# Exploring a minibinder's interface with a Cytobacillus sporulation protein

We start with an 87-residue minibinder that lays one strand alongside a strand of its target, a sporulation protein from Cytobacillus.

Target sequence: MLKKYALKMGIGMKKIHLSTNEKEYKEGHIIEGGIKFFGGLIPQKIRRYDIDLIACNQKNDKEEIVRSHSVFCSIPVQPNEQKETVFTLEIPSANEMNSQDNDYYIQANFMLDHKLEQSVRVAVKISPLATM

Starting design: MKFKGLDYTVKEEGDRVFVYFYLPEKEVKSFLNLLEEEDVFKLEGDTEANIYEYPDEENSEDEEKRQRFIKMDMTEEQFENFAKLIQ

A model of the two together, with the target as the first chain:
Amino acid sequence: MLKKYALKMGIGMKKIHLSTNEKEYKEGHIIEGGIKFFGGLIPQKIRRYDIDLIACNQKNDKEEIVRSHSVFCSIPVQPNEQKETVFTLEIPSANEMNSQDNDYYIQANFMLDHKLEQSVRVAVKISPLATM
Amino acid sequence: MKFKGLDYTVKEEGDRVFVYFYLPEKEVKSFLNLLEEEDVFKLEGDTEANIYEYPDEENSEDEEKRQRFIKMDMTEEQFENFAKLIQ
Repeated sequence: MLKKYALKMGIGMKKIHLSTNEKEYKEGHIIEGGIKFFGGLIPQKIRRYDIDLIACNQKNDKEEIVRSHSVFCSIPVQPNEQKETVFTLEIPSANEMNSQDNDYYIQANFMLDHKLEQSVRVAVKISPLATM
Repeated sequence: MKFKGLDYTVKEEGDRVFVYFYLPEKEVKSFLNLLEEEDVFKLEGDTEANIYEYPDEENSEDEEKRQRFIKMDMTEEQFENFAKLIQ
């Protein structure tokens, strides 16, 4: 209940910026990206973050996690401090996915002190490898 | 419920320990939360533990039977804590 107000009051991270090195990828390739965190009004600690590749079915909006990397850590973020980290995610090969039926997102989920959670997502396009 | 009696495989490489096993898809989030709540990895400073989640190649269309392949990457000390928890 209080978590919603804590985020509105600038408790937690002020901003999370998620980026990828490309906007479009092919099946079986590797996504590379970065995350910038901007501290809020009080010191916080990142205890875990999950980087998920999410497939969203275009017809029913059902989401599934295709790949995930969770980092258990202890990263302090001071007020107004900027920090960065990088990530990679493997995209499943054509044998393991049907990319034409889905929209895809990279979502970063951050678990902070006091059970506070924050997330951000960006869209990416995943296409089949060209076959002749 | 605790994840007691997990059937896992261990590989050591350098100063890292890798652990592999399967979990029901619906239990993955509670598994991650348990590891955090129990402070299994005892994280300080720049130490990390990594968990990767992959689809099982034989995934059923029945959502109740869907499994995920889990790969964990940790230090030897963190592995000892993990092994004790799920013993």

Binder Ala49, Ile51 and Glu53 pair through their backbones with target Phe72, Ser70 and Ser68. Binder Leu32, Leu35, Phe41, Leu43 and Ile51 gather around target Phe72, while the first helix also faces target Arg47 and Arg48.

Every structure and every shift in binding here comes from computation, and none has been checked by experiment. Each round makes paired replacements in the baseline, our best design so far. Residues belong to the binder unless labelled as the target's.

## Asparagine 50 to phenylalanine, glutamate 53 to arginine

Predicted affinity falls. Phe50 leans against target His69 and Val71 but cannot keep asparagine's hydrogen bond to the histidine. Arg53 preserves the strand pairing, while Arg66 loses its salt bridge to target Glu64. Either polar loss could matter.

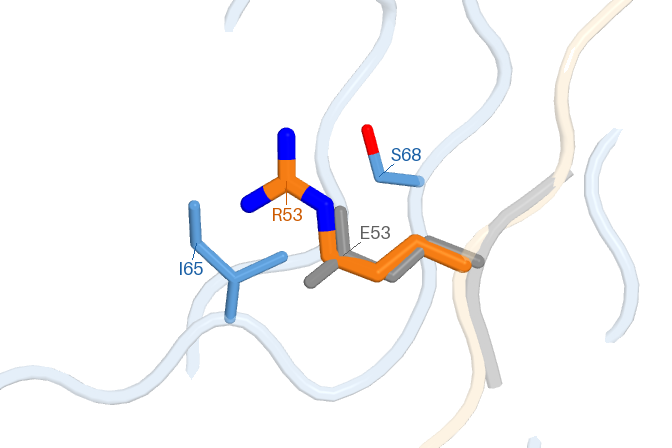
Glutamate 53 to arginine near target Ile65 and Ser68, with the old side chain gray, the new orange and target residues blue. In every panel, a dashed line is a polar contact in that particular model; some don't hold up in repeat predictions, and the text doesn't count them.

## Glutamate 44 to leucine, tyrosine 52 to methionine

This is a much poorer predicted binder. Glu44 only grazed target Ser74, and leucine finds no lasting partner. Met52 still meets target His69, though a flexible chain may substitute badly for a flat ring. Arg68 even gains a salt bridge, so the contacts hardly explain the drop.

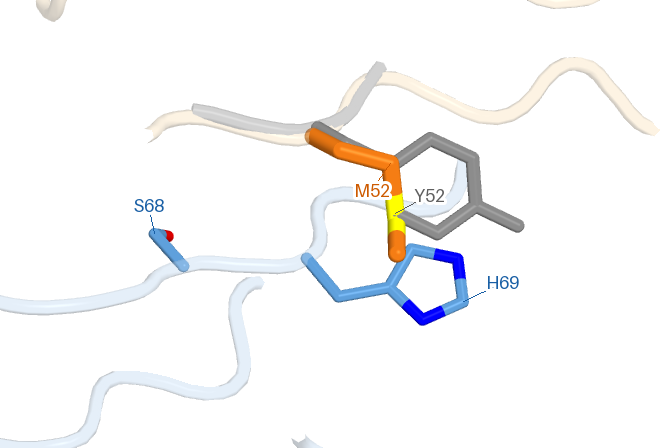
Tyrosine 52 to methionine, with target Ser68 and His69.

## Phenylalanine 41 to tryptophan, arginine 66 to histidine

The pair underperforms badly in silico. Trp41 still touches target Phe72, but may crowd its neighbors. The shorter, mostly neutral His66 gives up the salt bridge to target Glu64.

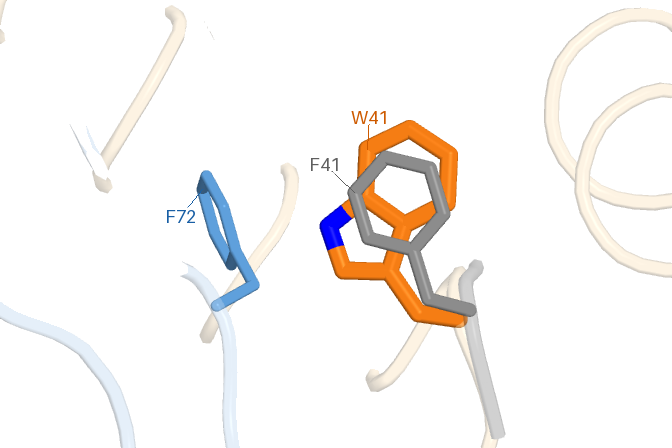
Phenylalanine 41 to tryptophan, with target Phe72.

## Arginine 66 to methionine, arginine 68 to leucine

We get a poorer predicted binder. Arg66 bridged to target Glu64, and Arg68 hydrogen-bonded to target Ile65's backbone. Neither nonpolar replacement holds a contact, suggesting this edge prefers positive hydrogen-bond donors.

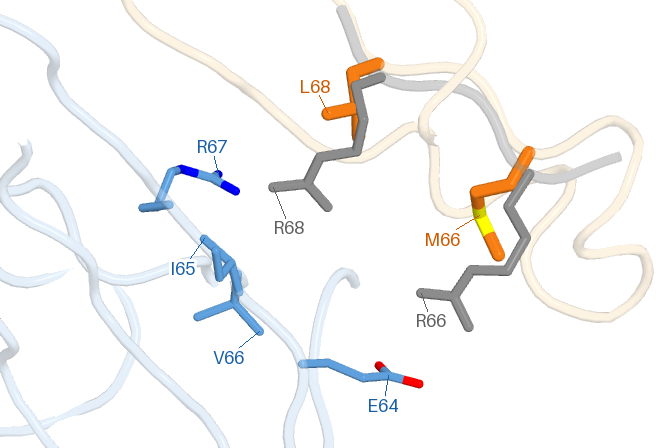
Arginine 66 to methionine and arginine 68 to leucine, with target Glu64 through Arg67.

## Leucine 32 to tyrosine, tyrosine 52 to threonine

Predicted affinity drops. Tyr32 retains leucine's partners, target Arg48 and Phe72, and Thr52 hydrogen-bonds to target His69. However, Asn33 and Asn50 lose hydrogen bonds, and Leu35 leaves target Phe72. The larger ring may unsettle the helix.

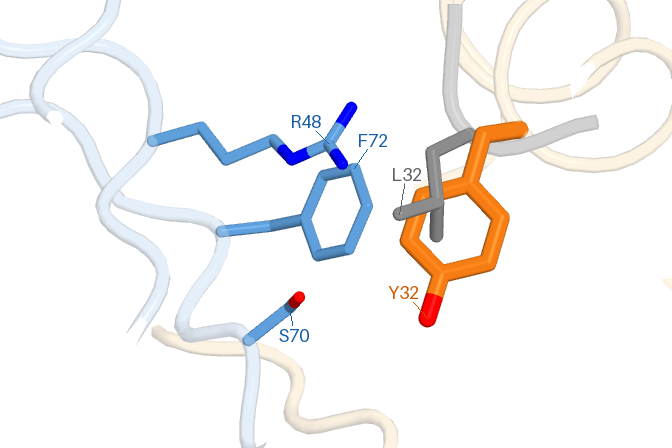
Leucine 32 to tyrosine, with target Arg48, Ser70 and Phe72.

## Phenylalanine 41 to methionine, isoleucine 51 to leucine

Predicted affinity is essentially unchanged. Both replacements stay against target Phe72, and the strand pairing survives. These positions seem to accept other moderately sized hydrophobic residues.

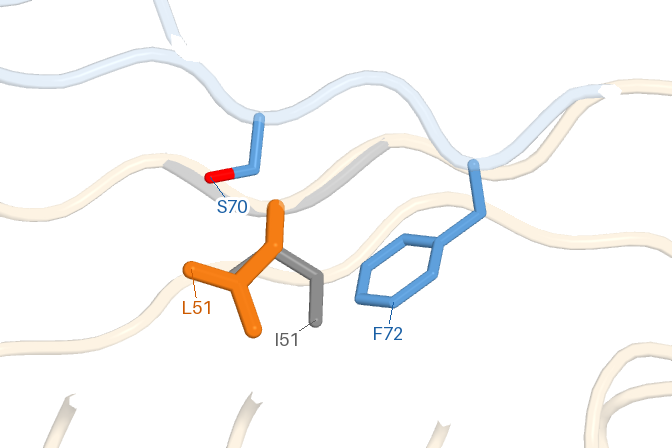
Isoleucine 51 to leucine, with target Ser70 and Phe72.

## Leucine 43 to arginine, glutamate 63 to phenylalanine

In silico, this ties with the baseline. Arg43 keeps leucine's contacts with target Phe72 and Cys73 and adds hydrogen bonds, but brings positive charge near target Arg47. Salt bridges from Glu63 to target Lys62 and Glu36 to target Arg48 disappear. Gains and losses may cancel.

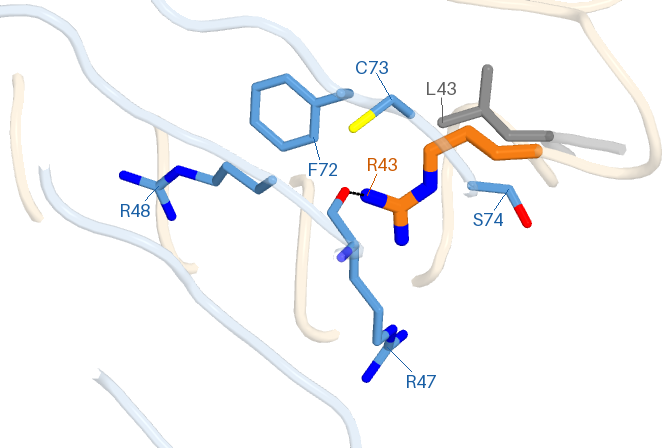
Leucine 43 to arginine, with target Arg47, Arg48 and Phe72 through Ser74.

## Glutamate 48 to threonine, asparagine 50 to threonine

This design underperforms in silico. Thr48 touches target Val71 as glutamate did. Thr50 loses the hydrogen bond to target His69 and merely brushes the strand, making it the likelier cause.

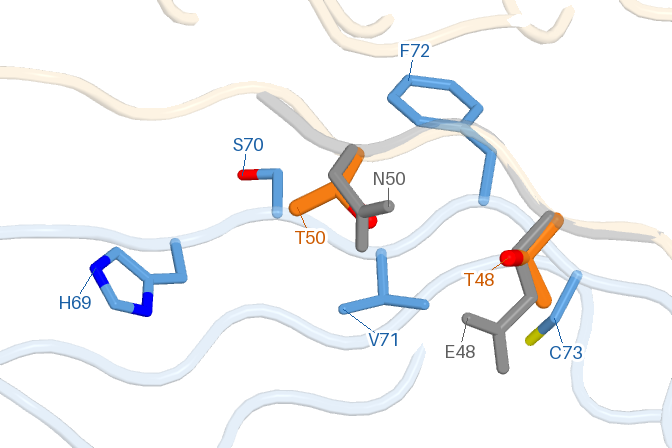
Glutamate 48 to threonine and asparagine 50 to threonine, with target His69 through Cys73.

## Glutamate 48 to threonine, proline 55 to leucine

Predicted affinity rises, and both replacements enter the baseline. Thr48 again meets target Val71. Proline only skimmed target Val66, whereas leucine settles against it, a natural hydrophobic match. Arg68 gains a salt bridge to target Glu64, and Tyr52 now hydrogen-bonds to target His69. Since Thr48 also appeared last round, the difference lies in adding Leu55, keeping Asn50, or both.

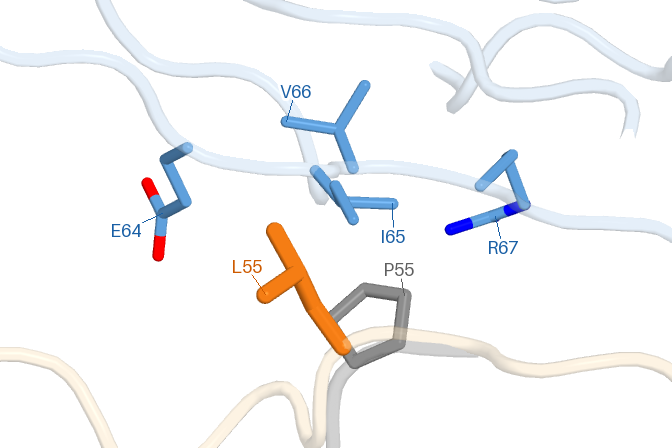
Proline 55 to leucine, with target Glu64 through Arg67.

## Phenylalanine 41 to methionine, leucine 43 to tryptophan

The result is a poorer predicted binder. Both remain against target Phe72, and Trp43 extends to target Ser74, but Tyr52's hydrogen bond goes. Met41 seemed tolerable earlier, so suspicion falls on tryptophan's bulk.

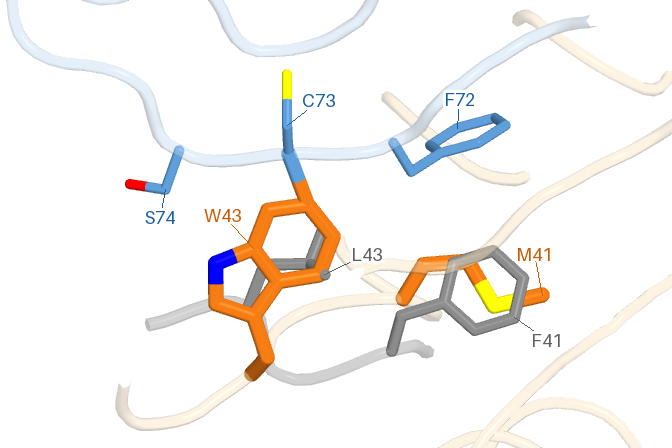
Phenylalanine 41 to methionine and leucine 43 to tryptophan, with target Phe72 through Ser74.

## Leucine 43 to tyrosine, arginine 68 to methionine

Predicted affinity declines. Tyr43 adds hydrogen bonds to the backbone of target Phe72 and Cys73. Met68, however, surrenders arginine's links to target Glu64 and Ile65, which may outweigh that gain.

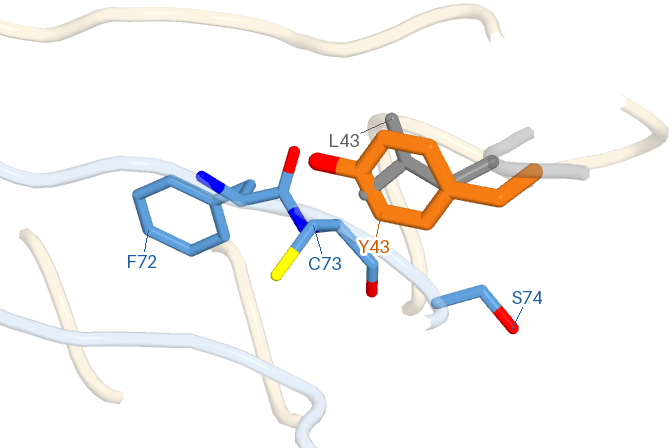
Leucine 43 to tyrosine, with target Phe72 through Ser74.

## Asparagine 50 to threonine, leucine 55 to lysine

The baseline outperforms this variant in silico. Thr50 again lets go of target His69. Lys55 trades hydrophobic contact with target Val66 for a salt bridge to target Glu64, apparently insufficient compensation.

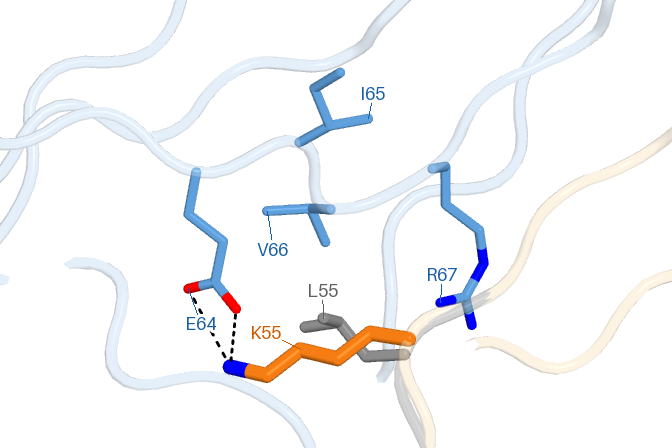
Leucine 55 to lysine, with target Glu64 through Arg67.

## Alanine 49 to valine, glutamate 53 to isoleucine

Predicted affinity holds steady. Both branched residues suit a strand and keep the backbone pairing. Ile53 rests against target Ser68, and a repulsion between Glu25 and target Glu64 vanishes, perhaps offsetting polar contacts lost by Tyr52 and Arg68.

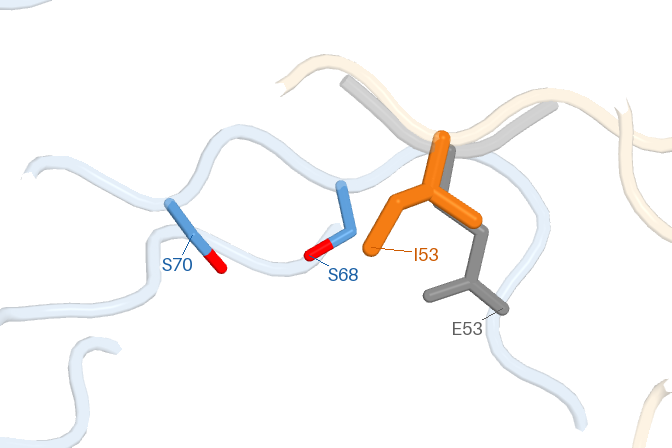
Glutamate 53 to isoleucine, with target Ser68 and Ser70.

## Threonine 48 to isoleucine, alanine 49 to isoleucine

Here we have a poorer predicted binder. Ile48 reaches beyond target Val71 to Cys73, and Ile49 keeps its backbone pairing. Yet Phe41 leaves target Phe72, and Tyr52 and Glu63 lose polar contacts, hinting that the added bulk shifts the fit.

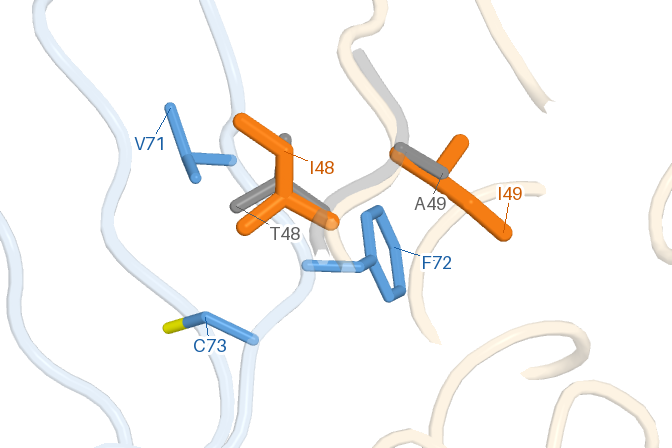
Threonine 48 and alanine 49, each to isoleucine, with target Val71 through Cys73.

## Leucine 32 to tryptophan, leucine 35 to tryptophan

Predicted affinity falls sharply. The tryptophans retain the leucines' partners, target Phe72 and Arg48, but Glu36 loses its salt bridge to that arginine. Such large rings plausibly overfill the space beside the helix.

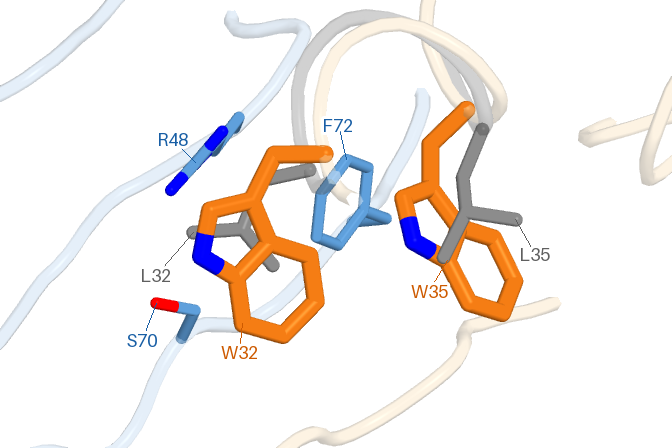
Leucines 32 and 35 to tryptophan, with target Arg48, Ser70 and Phe72.

## Glutamate 36 to tryptophan, leucine 43 to tryptophan

This combination underperforms in silico. Trp36 exchanges a salt bridge for broad contact with target Arg47, Arg48, Phe72 and Met111. Meanwhile Trp43 disengages, and Leu32 loses its hold, so the rings may be displacing useful contacts.

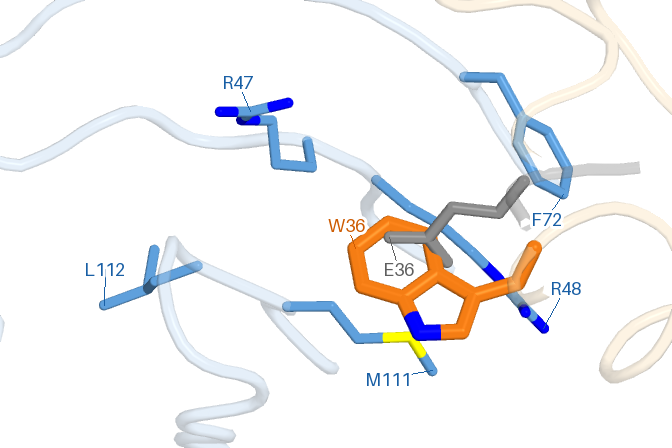
Glutamate 36 to tryptophan, with target Arg47, Arg48, Phe72, Met111 and Leu112.

## Glutamate 36 to leucine, isoleucine 51 to valine

This is a better predicted binder, and both replacements carry forward. Leu36 gives up the salt bridge, nestles against target Arg47, Arg48, Phe72 and Met111, and hydrogen-bonds through its backbone to that Arg47. Arginine's hydrocarbon stem can suit a nonpolar neighbor. Val51 keeps isoleucine's contacts, while Lys29 bridges to target Asp50 and Asp52. The helix seems better seated, though neither replacement is tested alone.

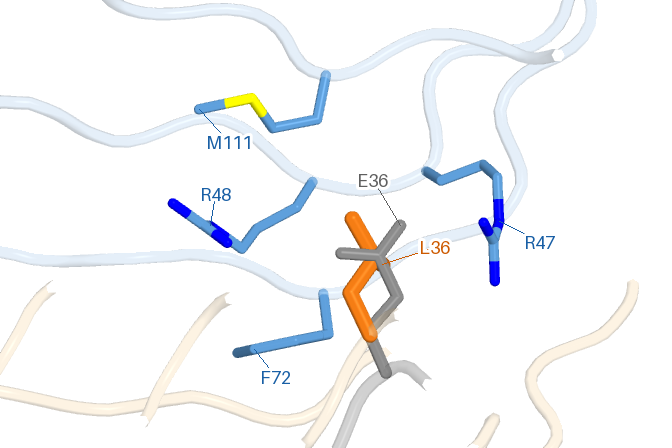
Glutamate 36 to leucine, with target Arg47, Arg48, Phe72 and Met111.

## Glutamate 25 to tyrosine, leucine 36 to asparagine

Predicted affinity stays about level. Tyr25 removes the repulsion with target Glu64 and hydrogen-bonds to target Ile65's backbone. Asn36 loses target Arg47 and Met111 but hydrogen-bonds to target Arg48. Either asparagine serves adequately or tyrosine compensates.

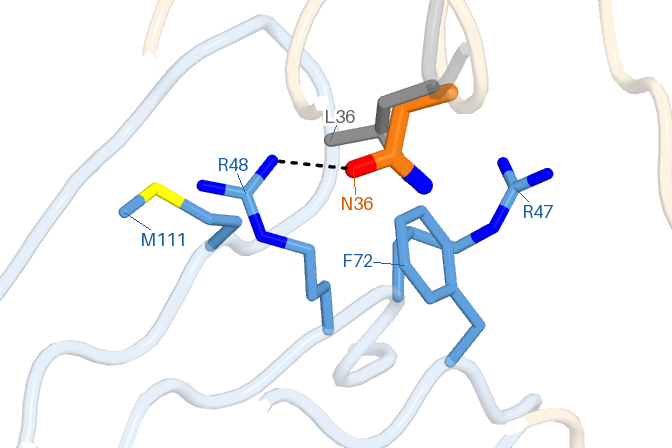
Leucine 36 to asparagine, with target Arg47, Arg48, Phe72 and Met111.

## Glutamate 25 to asparagine, leucine 32 to phenylalanine

The design underperforms in silico. Asn25 also removes the repulsion, but Phe32 loses leucine's contact with target Ser70 and its backbone hydrogen bond to target Arg48. Lys29's salt bridges and Asn33's hydrogen bond go too, again suggesting that a ring here disturbs the helix.

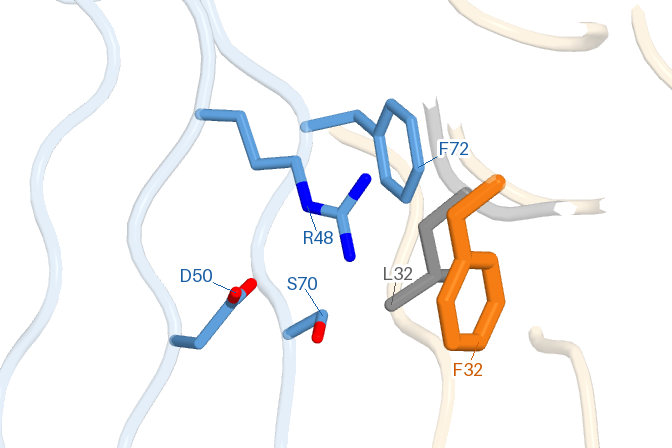
Leucine 32 to phenylalanine, with target Arg48, Asp50, Ser70 and Phe72.

## The design and its target

The best design carries Leu36, Thr48, Val51 and Leu55. It is a far better predicted binder than the start, with a confidently modelled interface.

Final design: MKFKGLDYTVKEEGDRVFVYFYLPEKEVKSFLNLLLEEDVFKLEGDTTANVYEYLDEENSEDEEKRQRFIKMDMTEEQFENFAKLIQ

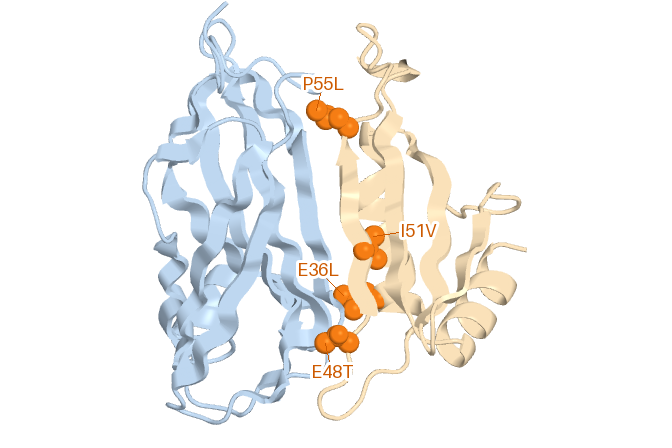
The final complex, target pale blue and binder pale orange, with changed side chains as orange spheres.

Because replacements come in pairs, preferences at single positions remain inferences. The predictions favor backbone pairing through positions 49, 51 and 53, and moderately sized hydrophobic side chains around target Phe72 at 32, 35, 41, 43 and 51. Leucine suits 36, though asparagine may serve. It also suits 55, where it finally touches target Val66, Pro92 and Glu96.

Around that core, the predictions favor Asn50 and Tyr52 beside target His69, Lys29 facing target Asp50 and Asp52, and arginines at 66 and 68 near target Glu64. They argue against removing those arginines, placing aromatic rings at 32 or 43, or putting tryptophan anywhere it was tried around target Phe72.